The target is a bacterial GAF domain-containing protein.

Target sequence: MVKRYQDLLEIARLVSWCMNRDHLIKTCLDHINQRLGKRARYLLMEGDELKLHCWVGRYECPIEQVPVHKESIVWRIVEKGEPLNLTDPIEGYQHTLAEGVKIKSIIPLRYVDSLTQEEIRVGALIVDSGKQGVPISAEDFEYLKVIGELIGAAVGKAELSEQLIESYRKKEAMVKQTTDAFRNRITIIGTISRRIVRLAKDPALVQDAEILHQEIELLESHLERFEKYREI

Starting nanobody, numbered sequentially along the chain: QVQLVESGGGLVQAGGTLKLSCAASGSTSGLNYYAWYRQAPGKQRELVASILTGFPPYYADSVKGRFTISKDNAENTLYLRMNSLKPEDTAVYYCKAQNVTSSDSRAYWGQGTQVTVSS

Structure prediction before any mutation:
């Protein structure tokens, strides 16, 4: 009990400050293997597909890139959003592995989008004893549910951070593109106005060109401030 | 202790309809998997239809579209409505109930009810 509490505290701290989602998920799987002696798989939701992302423990068949059938019990748990602990085999429902392991815990992984308040399905955690078929105890199932919530939180944090970074990069590129375009036009206008000041004989025209040049300098100053400080 | 009692079997002509019932009594709280199985003479018992609480029903390919499984929670009764019956559907039909998420899981079976479909 104390060791499980310390593990959960360590994982919670990683969620708080760790930027590497994959490292946190592998740490969670390692804790499951060490504390429960169980195999664990993390399935990631990509678009409308669940794909194996990482795992711990030994599997006798290649499990990489095995698609999760939409009629499978795992897919339906992800849709339903309620964890299921199968302690006996059932007939009539598809399972996700060719090994025929039917006794397993299935933990849907999700987070709540802070903007829309909607649940986002991010995948599933699947835990089993392999061919031994030893059921997951109620106590172990509760521990797995807590780990699942922590994984969901970590994935949600990583997705939001990635979206924010991408949005920032797009905004920076647009600012640079826009200010470059304006700077090119300001340079042309400045060149022409200086030629008018030098070559014109009409004093009123020269005065107008000098005013234009002052406005160009103000525009250049505003562009420089916006580029450097995002101020107008 | 859970007891399951099937009823509604009998003799019917091909193309006919039957409704099987399975009344559950006793300590039925916690049961979350319900199924109808059948066993024809000389054959192994096979799954016909099943319900896992909270999930859509499953049907064997041989009965899909003709049979409907349902459960009345207020009556603690499992049903199998069988339409367009064929002679191949002749068998003893058994109901099963189980808690498949408990470590103390135990499967309960009824005594069976005979369905005979004449050509």
């Amino acid at each position: 009990m104390v060791k499980r509490y310390q593990d959960l505290l360590e994982i919670a701290r990683l969620v708080s400050w760790c930027m590497n989602r994959d490292h946190l998920i592998k740490t969670c799987l390692d804790h499951i293997n060490q504390r429960l002696g169980k195999r664990a798989r993390y399935l990631l939701m990509e678009g409308d597909e669940l794909k194996l992302h990482c795992w711990v423990g030994r599997y006798e068949c290649p499990i990489e890139q095995v698609p999760v059938h939409k009629e499978s019990i795992v897919w339906r748990i992800v849709e339903k959003g309620e964890p299921l602990n199968l302690t006996d085999p059932i007939e009539g429902y598809q399972h996700t592995l060719a090994e025929g392991v039917k006794i397993k815990s299935i933990i849907p992984l999700r987070y709540v989008d802070s903007l829309t308040q909607e649940e986002i399905r991010v995948g599933a955690l699947i835990v089993d004893s392999g061919k031994q078929g030893v059921p997951i105890s109620a106590e172990d199932f509760e521990y797995l549910k807590v780990i699942g919530e922590l994984i969901g939180a970590a994935v949600g944090k990583a997705e939001l951070s990635e979206q924010l970074i991408e949005s920032y990069r797009k905004k920076e590129a647009m600012v640079k593109q826009t200010t470059d375009a304006f700077r090119n036009r300001i340079t042309i206008i400045g060149t022409i106005s200086r030629r008018i000041v030098r070559l014109a004989k009409d004093p009123a025209l020269v005065q107008d060109a000098e005013i234009l040049h002052q406005e160009i300098e103000l525009l250049e100053s505003h562009l420089e401030r916006f580029e450097k400080y995002r101020e107008i | 202790q859970v007891q399951l009692v099937e009823s509604g079997g009998g003799l019917v002509q091909a193309g006919g309809t039957l409704k099987l019932s399975c009344a559950a009594s006793g300590s039925t709280s916690g049961l979350n998997y319900y199924a109808w199985y059948r066993q024809a003479p000389g054959k192994q018992r096979e799954l016909v239809a099943s319900i896992l609480t909270g999930f859509p029903p499953y049907y064997a390919d041989s009965v899909k579209g003709r049979f409907t499984i349902s459960k009345d929670n207020a009556e603690n009764t499992l049903y199998l409505r069988m339409n367009s019956l064929k002679p191949e559907d002749t068998a003893v039909y058994y109901c099963k109930a189980q808690n498949v998420t408990s470590s103390d899981s135990r499967a309960y079976w009824g005594q069976g009810t005979q369905v005979t479909v004449s050509s």

All structures described here, and all gains, losses and neutral effects, are computed rather than measured.

The first candidate carries S105H in CDR3, and its predicted binding surpasses that of the starting design. The serine hydrogen-bonds to target D88. Histidine keeps that bond and also lays its ring against target T87 and D88, while binder V100 gains contact with D88. A larger side chain that can still hydrogen-bond appears to suit this polar stretch of target loop. The candidate becomes the incumbent, the design on which further swaps are made.

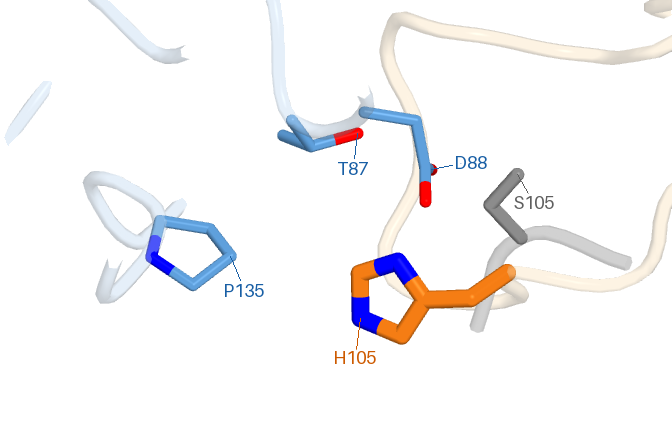
S105H beside target T87, D88 and P135, with the old side chain in gray, the new one in orange and target residues in blue. Throughout, dashed lines are the polar contacts of just the one model drawn; a bond that most other predictions lack is treated as absent in the text.

For the candidate combining F55Q and P57Y in CDR2, predicted affinity is far lower than the incumbent's. Binder F55 rests against target helix residues I73, R76, I77 and K80, whereas P57 only grazes target Y93. The candidate cannot be placed reliably on the target, so its contacts are unknown. Losing either the aromatic ring or the proline's backbone constraint could be responsible, and neither swap is kept.

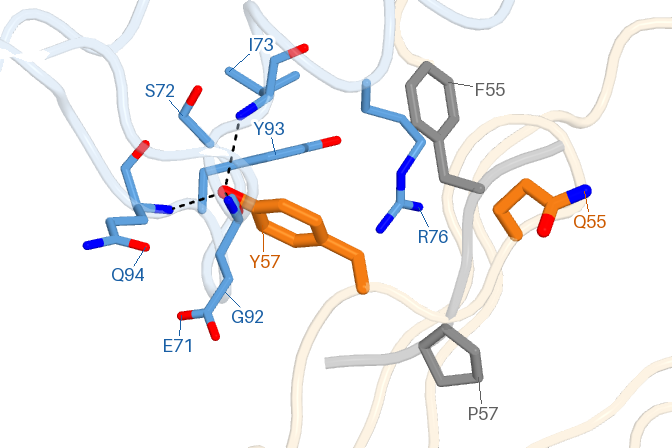
F55Q and P57Y, with target residues including I73, R76, G92 and Y93.

Introducing G54D in CDR2 is predicted to lower binding to the target. The glycine backbone hydrogen-bonds to target K80, and aspartate replaces this with side-chain packing and a salt bridge to the same lysine. An exposed charge pair may gain too little to offset the loss of glycine's conformational freedom. G54 stays.

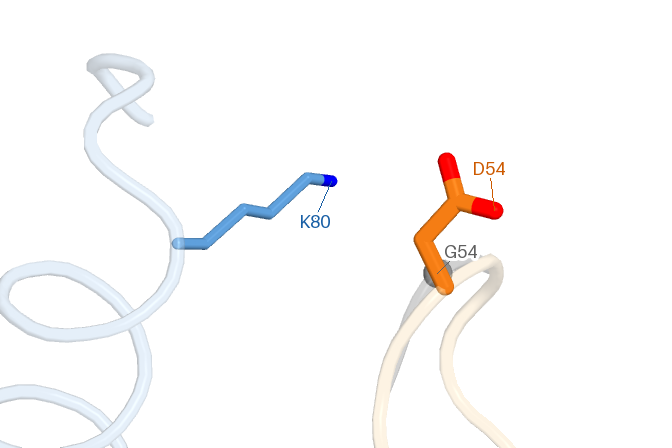
G54D beside target K80.

Once I51Y and F55Y are introduced in CDR2, the nanobody is modelled as a tighter binder. Position 51 has only marginal contact with target Y93 before and after. At position 55, tyrosine keeps an aromatic ring against target R76, I77 and K80, although contact with I73 is absent in this model. These contacts do not explain the gain, and the effects of the swaps are not separated here. Both join S105H in the incumbent.

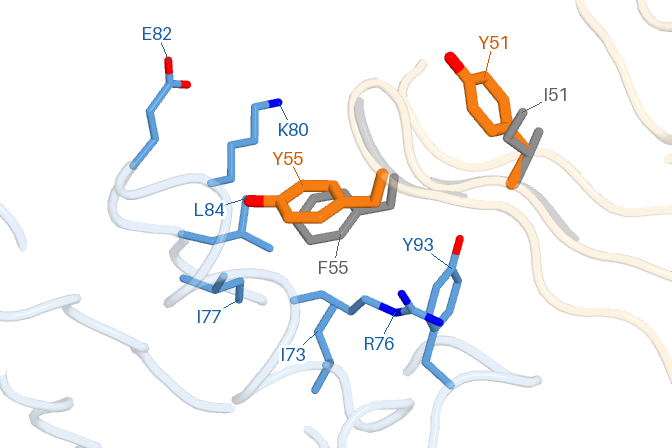
I51Y and F55Y, with target residues including I73, R76, I77, K80 and Y93.

With G54Q, computed affinity is diminished versus the incumbent. Binder G54 now only brushes target K80, whereas glutamine lies against that lysine and hydrogen-bonds to it. A charged and a neutral side chain have thus each engaged K80 and fared worse, which suggests that the CDR2 loop benefits more from glycine's flexibility than from this contact. The swap is dropped.

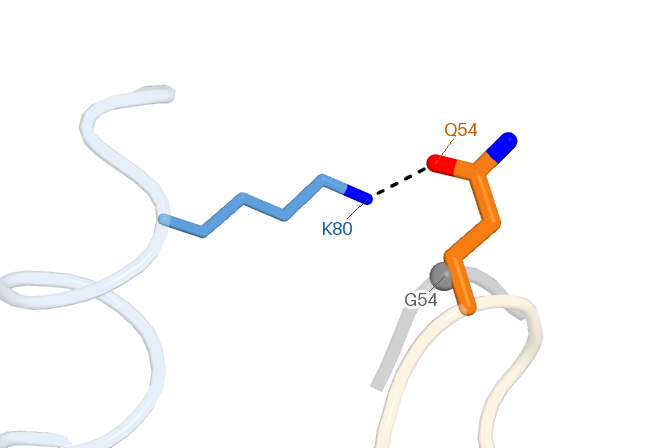
G54Q beside target K80.

Predicted binding by the Y58P candidate surpasses that of the incumbent. In the incumbent, this CDR2 tyrosine contacts target G92, and the smaller proline fits against both G92 and Y93. Binder Y33 also gains packing with target Y93, and binder L52 with target I73 and I90. Proline restricts the backbone and may hold CDR2 in a shape that seats these side chains more closely. Y58P is carried forward.

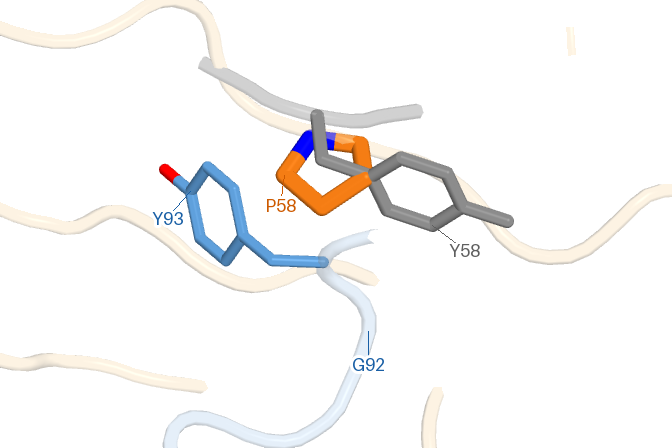
Y58P beside target G92 and Y93.

For candidate Y33V, in CDR1, modelled affinity is far lower than the incumbent's. The tyrosine spans target I90, E91 and Y93 and hydrogen-bonds to the E91 backbone, but valine reaches only I90. Binder Y37 also loses its packing with target E91, and binder L52 loses contact with target I73 and its backbone bond to Y93. Although binder V100 gains target L86, valine seems too short to support the centre of the interface. Y33 is retained.

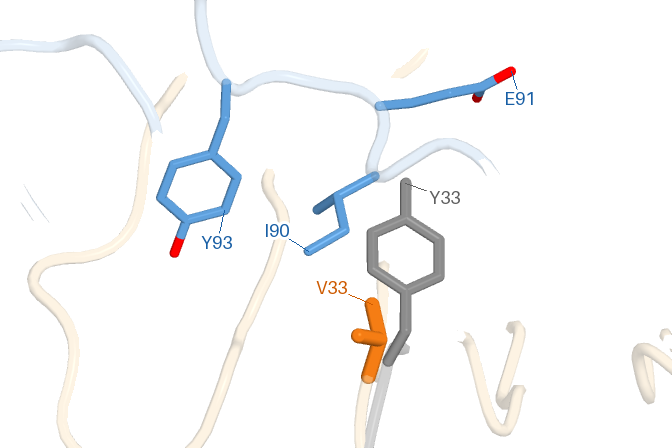
Y33V beside target I90, E91 and Y93.

Introducing Y33D together with the CDR3 swap S102G is expected to lower binding sharply. Aspartate scarcely reaches target I90 and makes none of the tyrosine's other contacts, and its charge may be unwelcome near target E91. Binder Y37 and L52 again lose packing with target E91 and I73, respectively. Position 102 keeps its backbone hydrogen bond to target T87, so Y33D is the likelier cause, though it is not tested alone. Both swaps are discarded.

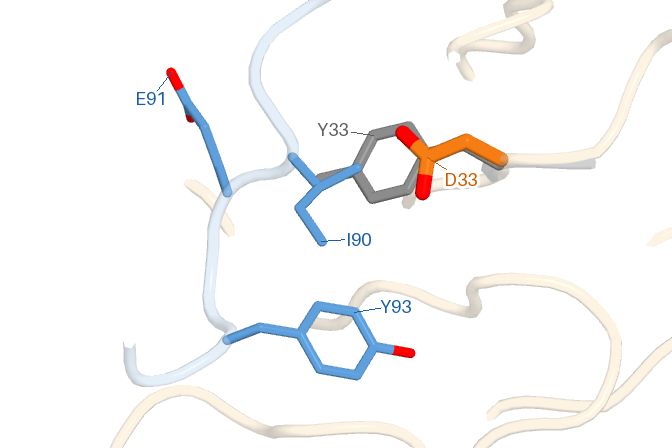
Y33D beside target I90, E91 and Y93.

Once P58I is introduced, the nanobody becomes a weaker binder in the prediction. Isoleucine still contacts target G92 and Y93, and binder G54 regains its backbone bond to target K80. However, the packing that arrived with proline disappears: binder Y33 leaves target Y93, and binder L52 leaves target I73 and I90. This reversal supports the inference that proline acts through backbone shape, and P58 stays.

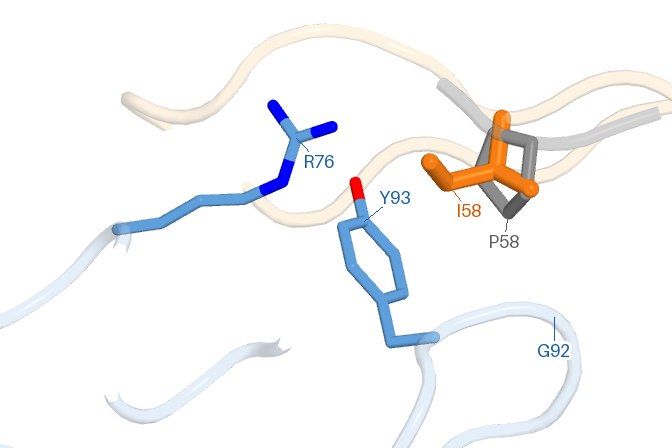
P58I with target R76, G92 and Y93.

With Y51M, predicted affinity is retained at about the incumbent's level. Neither side chain does more than graze target Y93. Elsewhere, binder Q98 gains a hydrogen bond to target D88 and binder H105 meets target P135, while binder L52 loses target I73. Position 51 appears not to need an aromatic ring, but without a clear gain the incumbent keeps Y51.

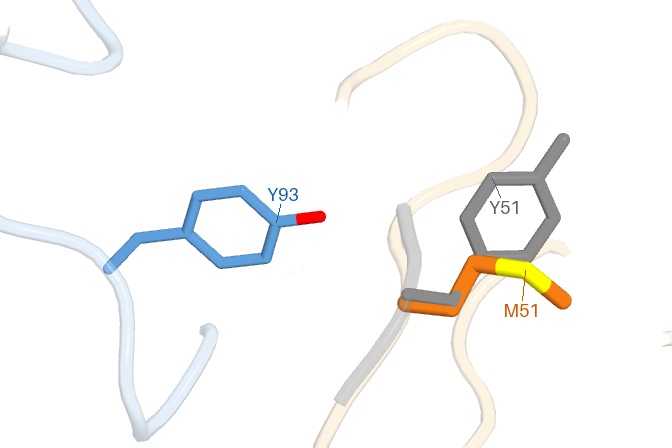
Y51M near target Y93.

Computed binding by the T53D candidate trails that of the incumbent. This CDR2 position lies at the edge of contact with target K80 as either residue, and the aspartate forms no salt bridge. Binder Y55 gains target Y93, but binder Y33 loses it, and binder L52 loses target I73 and I90. The cost may therefore come indirectly, from a shift in how the loop sits. T53 is kept.

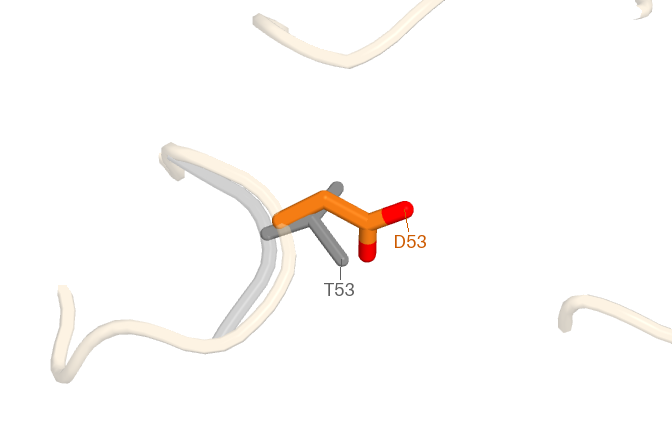
T53D, with no target residue close enough to be drawn.

For the candidate pairing Y55H with H105R, predicted affinity is far lower than the incumbent's. In the current incumbent, Y55 covers target I73, R76, I77 and K80. The smaller, more polar histidine gives up I73 and R76 and picks up target Y93. At binder position 105, arginine forms a salt bridge with target D88 and a hydrogen bond to the T87 backbone, but loses histidine's packing with T87. Binder L52 also loses target I90. Poorer coverage of the helix is a plausible cause, although arginine may contribute, and neither swap is adopted.

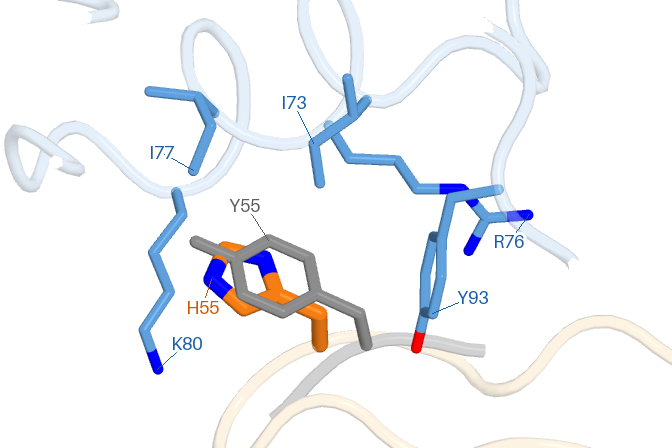
Y55H with target I73, R76, I77, K80 and Y93.

Introducing Y33S is predicted to lower binding to the target. Serine has a hydroxyl but does not reproduce tyrosine's bond to the target E91 backbone, and it makes only glancing contact with I90. As with valine and aspartate here, binder Y37 loses packing with target E91, and binder L52 with target I73. The site seems to need the ring, both for packing and to carry the hydroxyl far enough. Y33 remains.

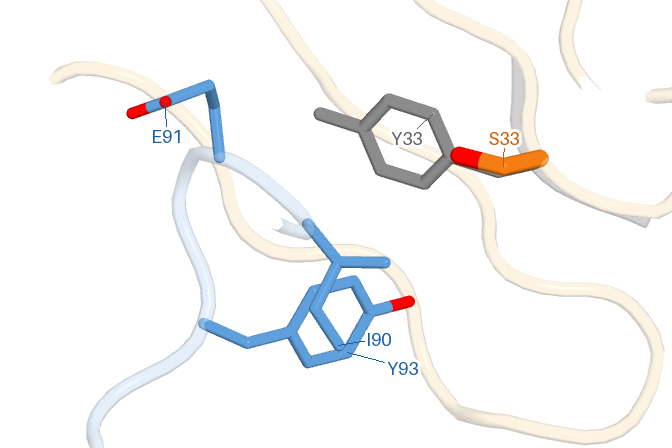
Y33S beside target I90, E91 and Y93.

Once S50L is introduced in CDR2, the nanobody is expected to become a much weaker binder. The serine hydrogen-bonds to the backbone of target E91, which a leucine side chain cannot do. No dependable model of the complex emerges, so the lost bond and crowding by the larger side chain are only possible explanations. The incumbent stands.

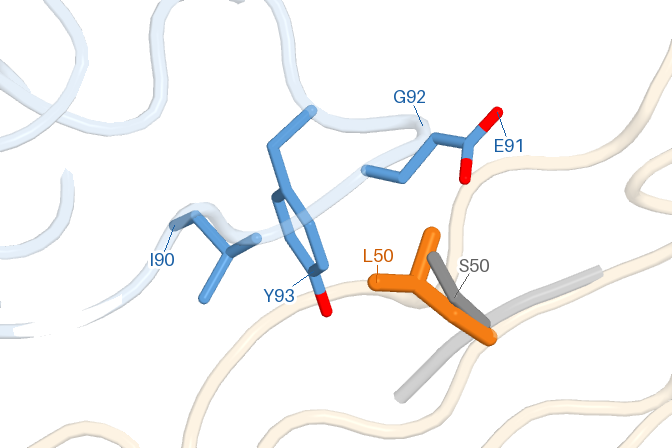
S50L laid onto the earlier design's pose, with target I90, E91, G92 and Y93.

With V100T in CDR3, modelled affinity is greatly diminished versus the incumbent. The valine pairs its backbone with those of target T87 and D88 and nestles against D88 and I90. Threonine keeps the T87 bonds and the I90 contact but loses hold of D88. Binder Q98, T101 and L52 also lose packing with target D88, L84 and I90, respectively. Because the two side chains are similar in shape, the penalty probably reflects placing a hydroxyl beside the nonpolar I90. V100 is retained.

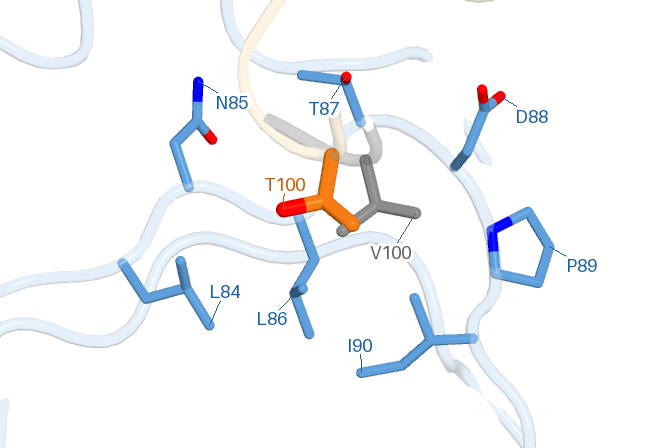
V100T along the target segment from L84 to I90.

Predicted binding by the Y55I candidate trails that of the incumbent. Isoleucine keeps target R76, I77 and K80 and adds packing and a backbone hydrogen bond with Y93, but it loses I73. Binder Y33 also loses target Y93, and binder L52 loses target I73 and I90. Hydrophobicity alone appears insufficient here, and a broad ring may fit the helix better than a branched chain. Y55 stays.

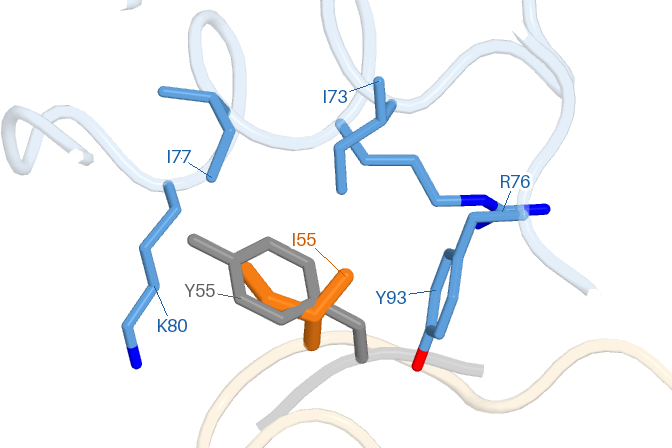
Y55I with target I73, R76, I77, K80 and Y93.

For the candidate combining Y33V and H105L, computed affinity is far lower than the incumbent's. The swaps remove the tyrosine that spans target I90, E91 and Y93 and the histidine that hydrogen-bonds to target D88. The candidate's placement is too uncertain to assign new contacts. Y33V is already very costly alone, so the effect of H105L cannot be judged, and neither swap is kept.

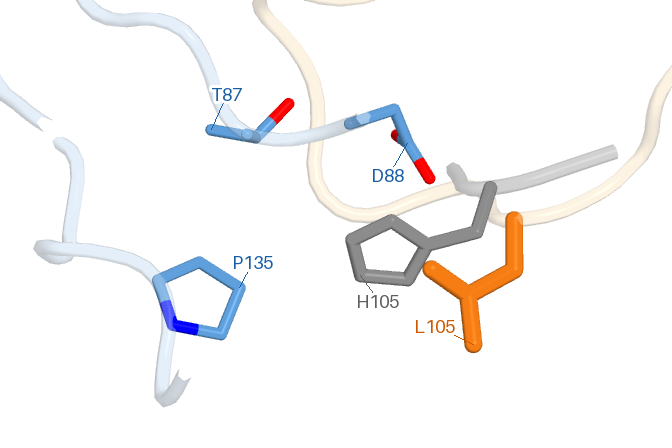
H105L laid onto the earlier design's pose, with target T87, D88 and P135.

The best design overall carries I51Y, F55Y, Y58P and S105H. Its predicted binding is far better than that of the starting nanobody, and its interface is modelled with confidence.

Final sequence: QVQLVESGGGLVQAGGTLKLSCAASGSTSGLNYYAWYRQAPGKQRELVASYLTGYPPPYADSVKGRFTISKDNAENTLYLRMNSLKPEDTAVYYCKAQNVTSSDHRAYWGQGTQVTVSS

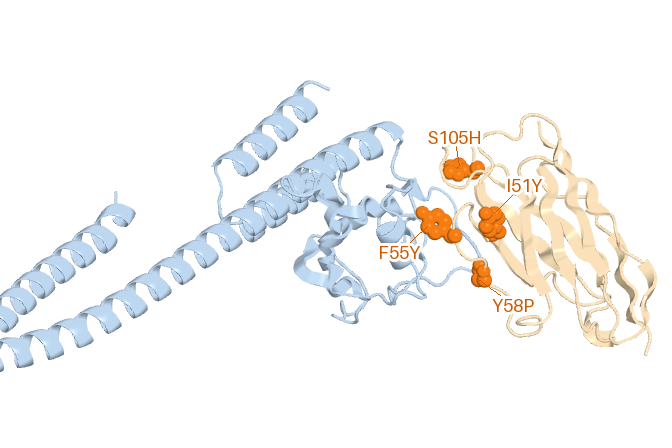
The whole final complex, with the target in pale blue, the binder in pale orange and the side chains that differ from the start as orange spheres.

The predictions favor a binder that grips the target loop from T87 to Y93 while covering the neighbouring helix. At the centre, they favor tyrosine at binder position 33, spanning target I90, E91 and Y93, and a small hydrogen-bonding serine at 50, with framework residues Y37 and L47 also engaging target E91. In CDR2, they favor a large aromatic such as tyrosine at 55 against the helix, glycine at 54, and proline at 58, which appears to help seat the nonpolar L52 against target I73 and I90. Binder position 51 accepts tyrosine or methionine. In CDR3, the backbones of V100 and S102 bond to target T87, and the preferred side chains are a nonpolar valine at 100 and, at 105, a histidine that both packs and hydrogen-bonds with target D88.

The predictions disfavor short side chains at binder position 33, leucine at 50, isoleucine at 55 or 58, and a polar replacement such as threonine at 100. They also argue against aspartate at 53 and against aspartate or glutamine at 54, where even a new salt bridge or hydrogen bond to target K80 comes with weaker predicted binding.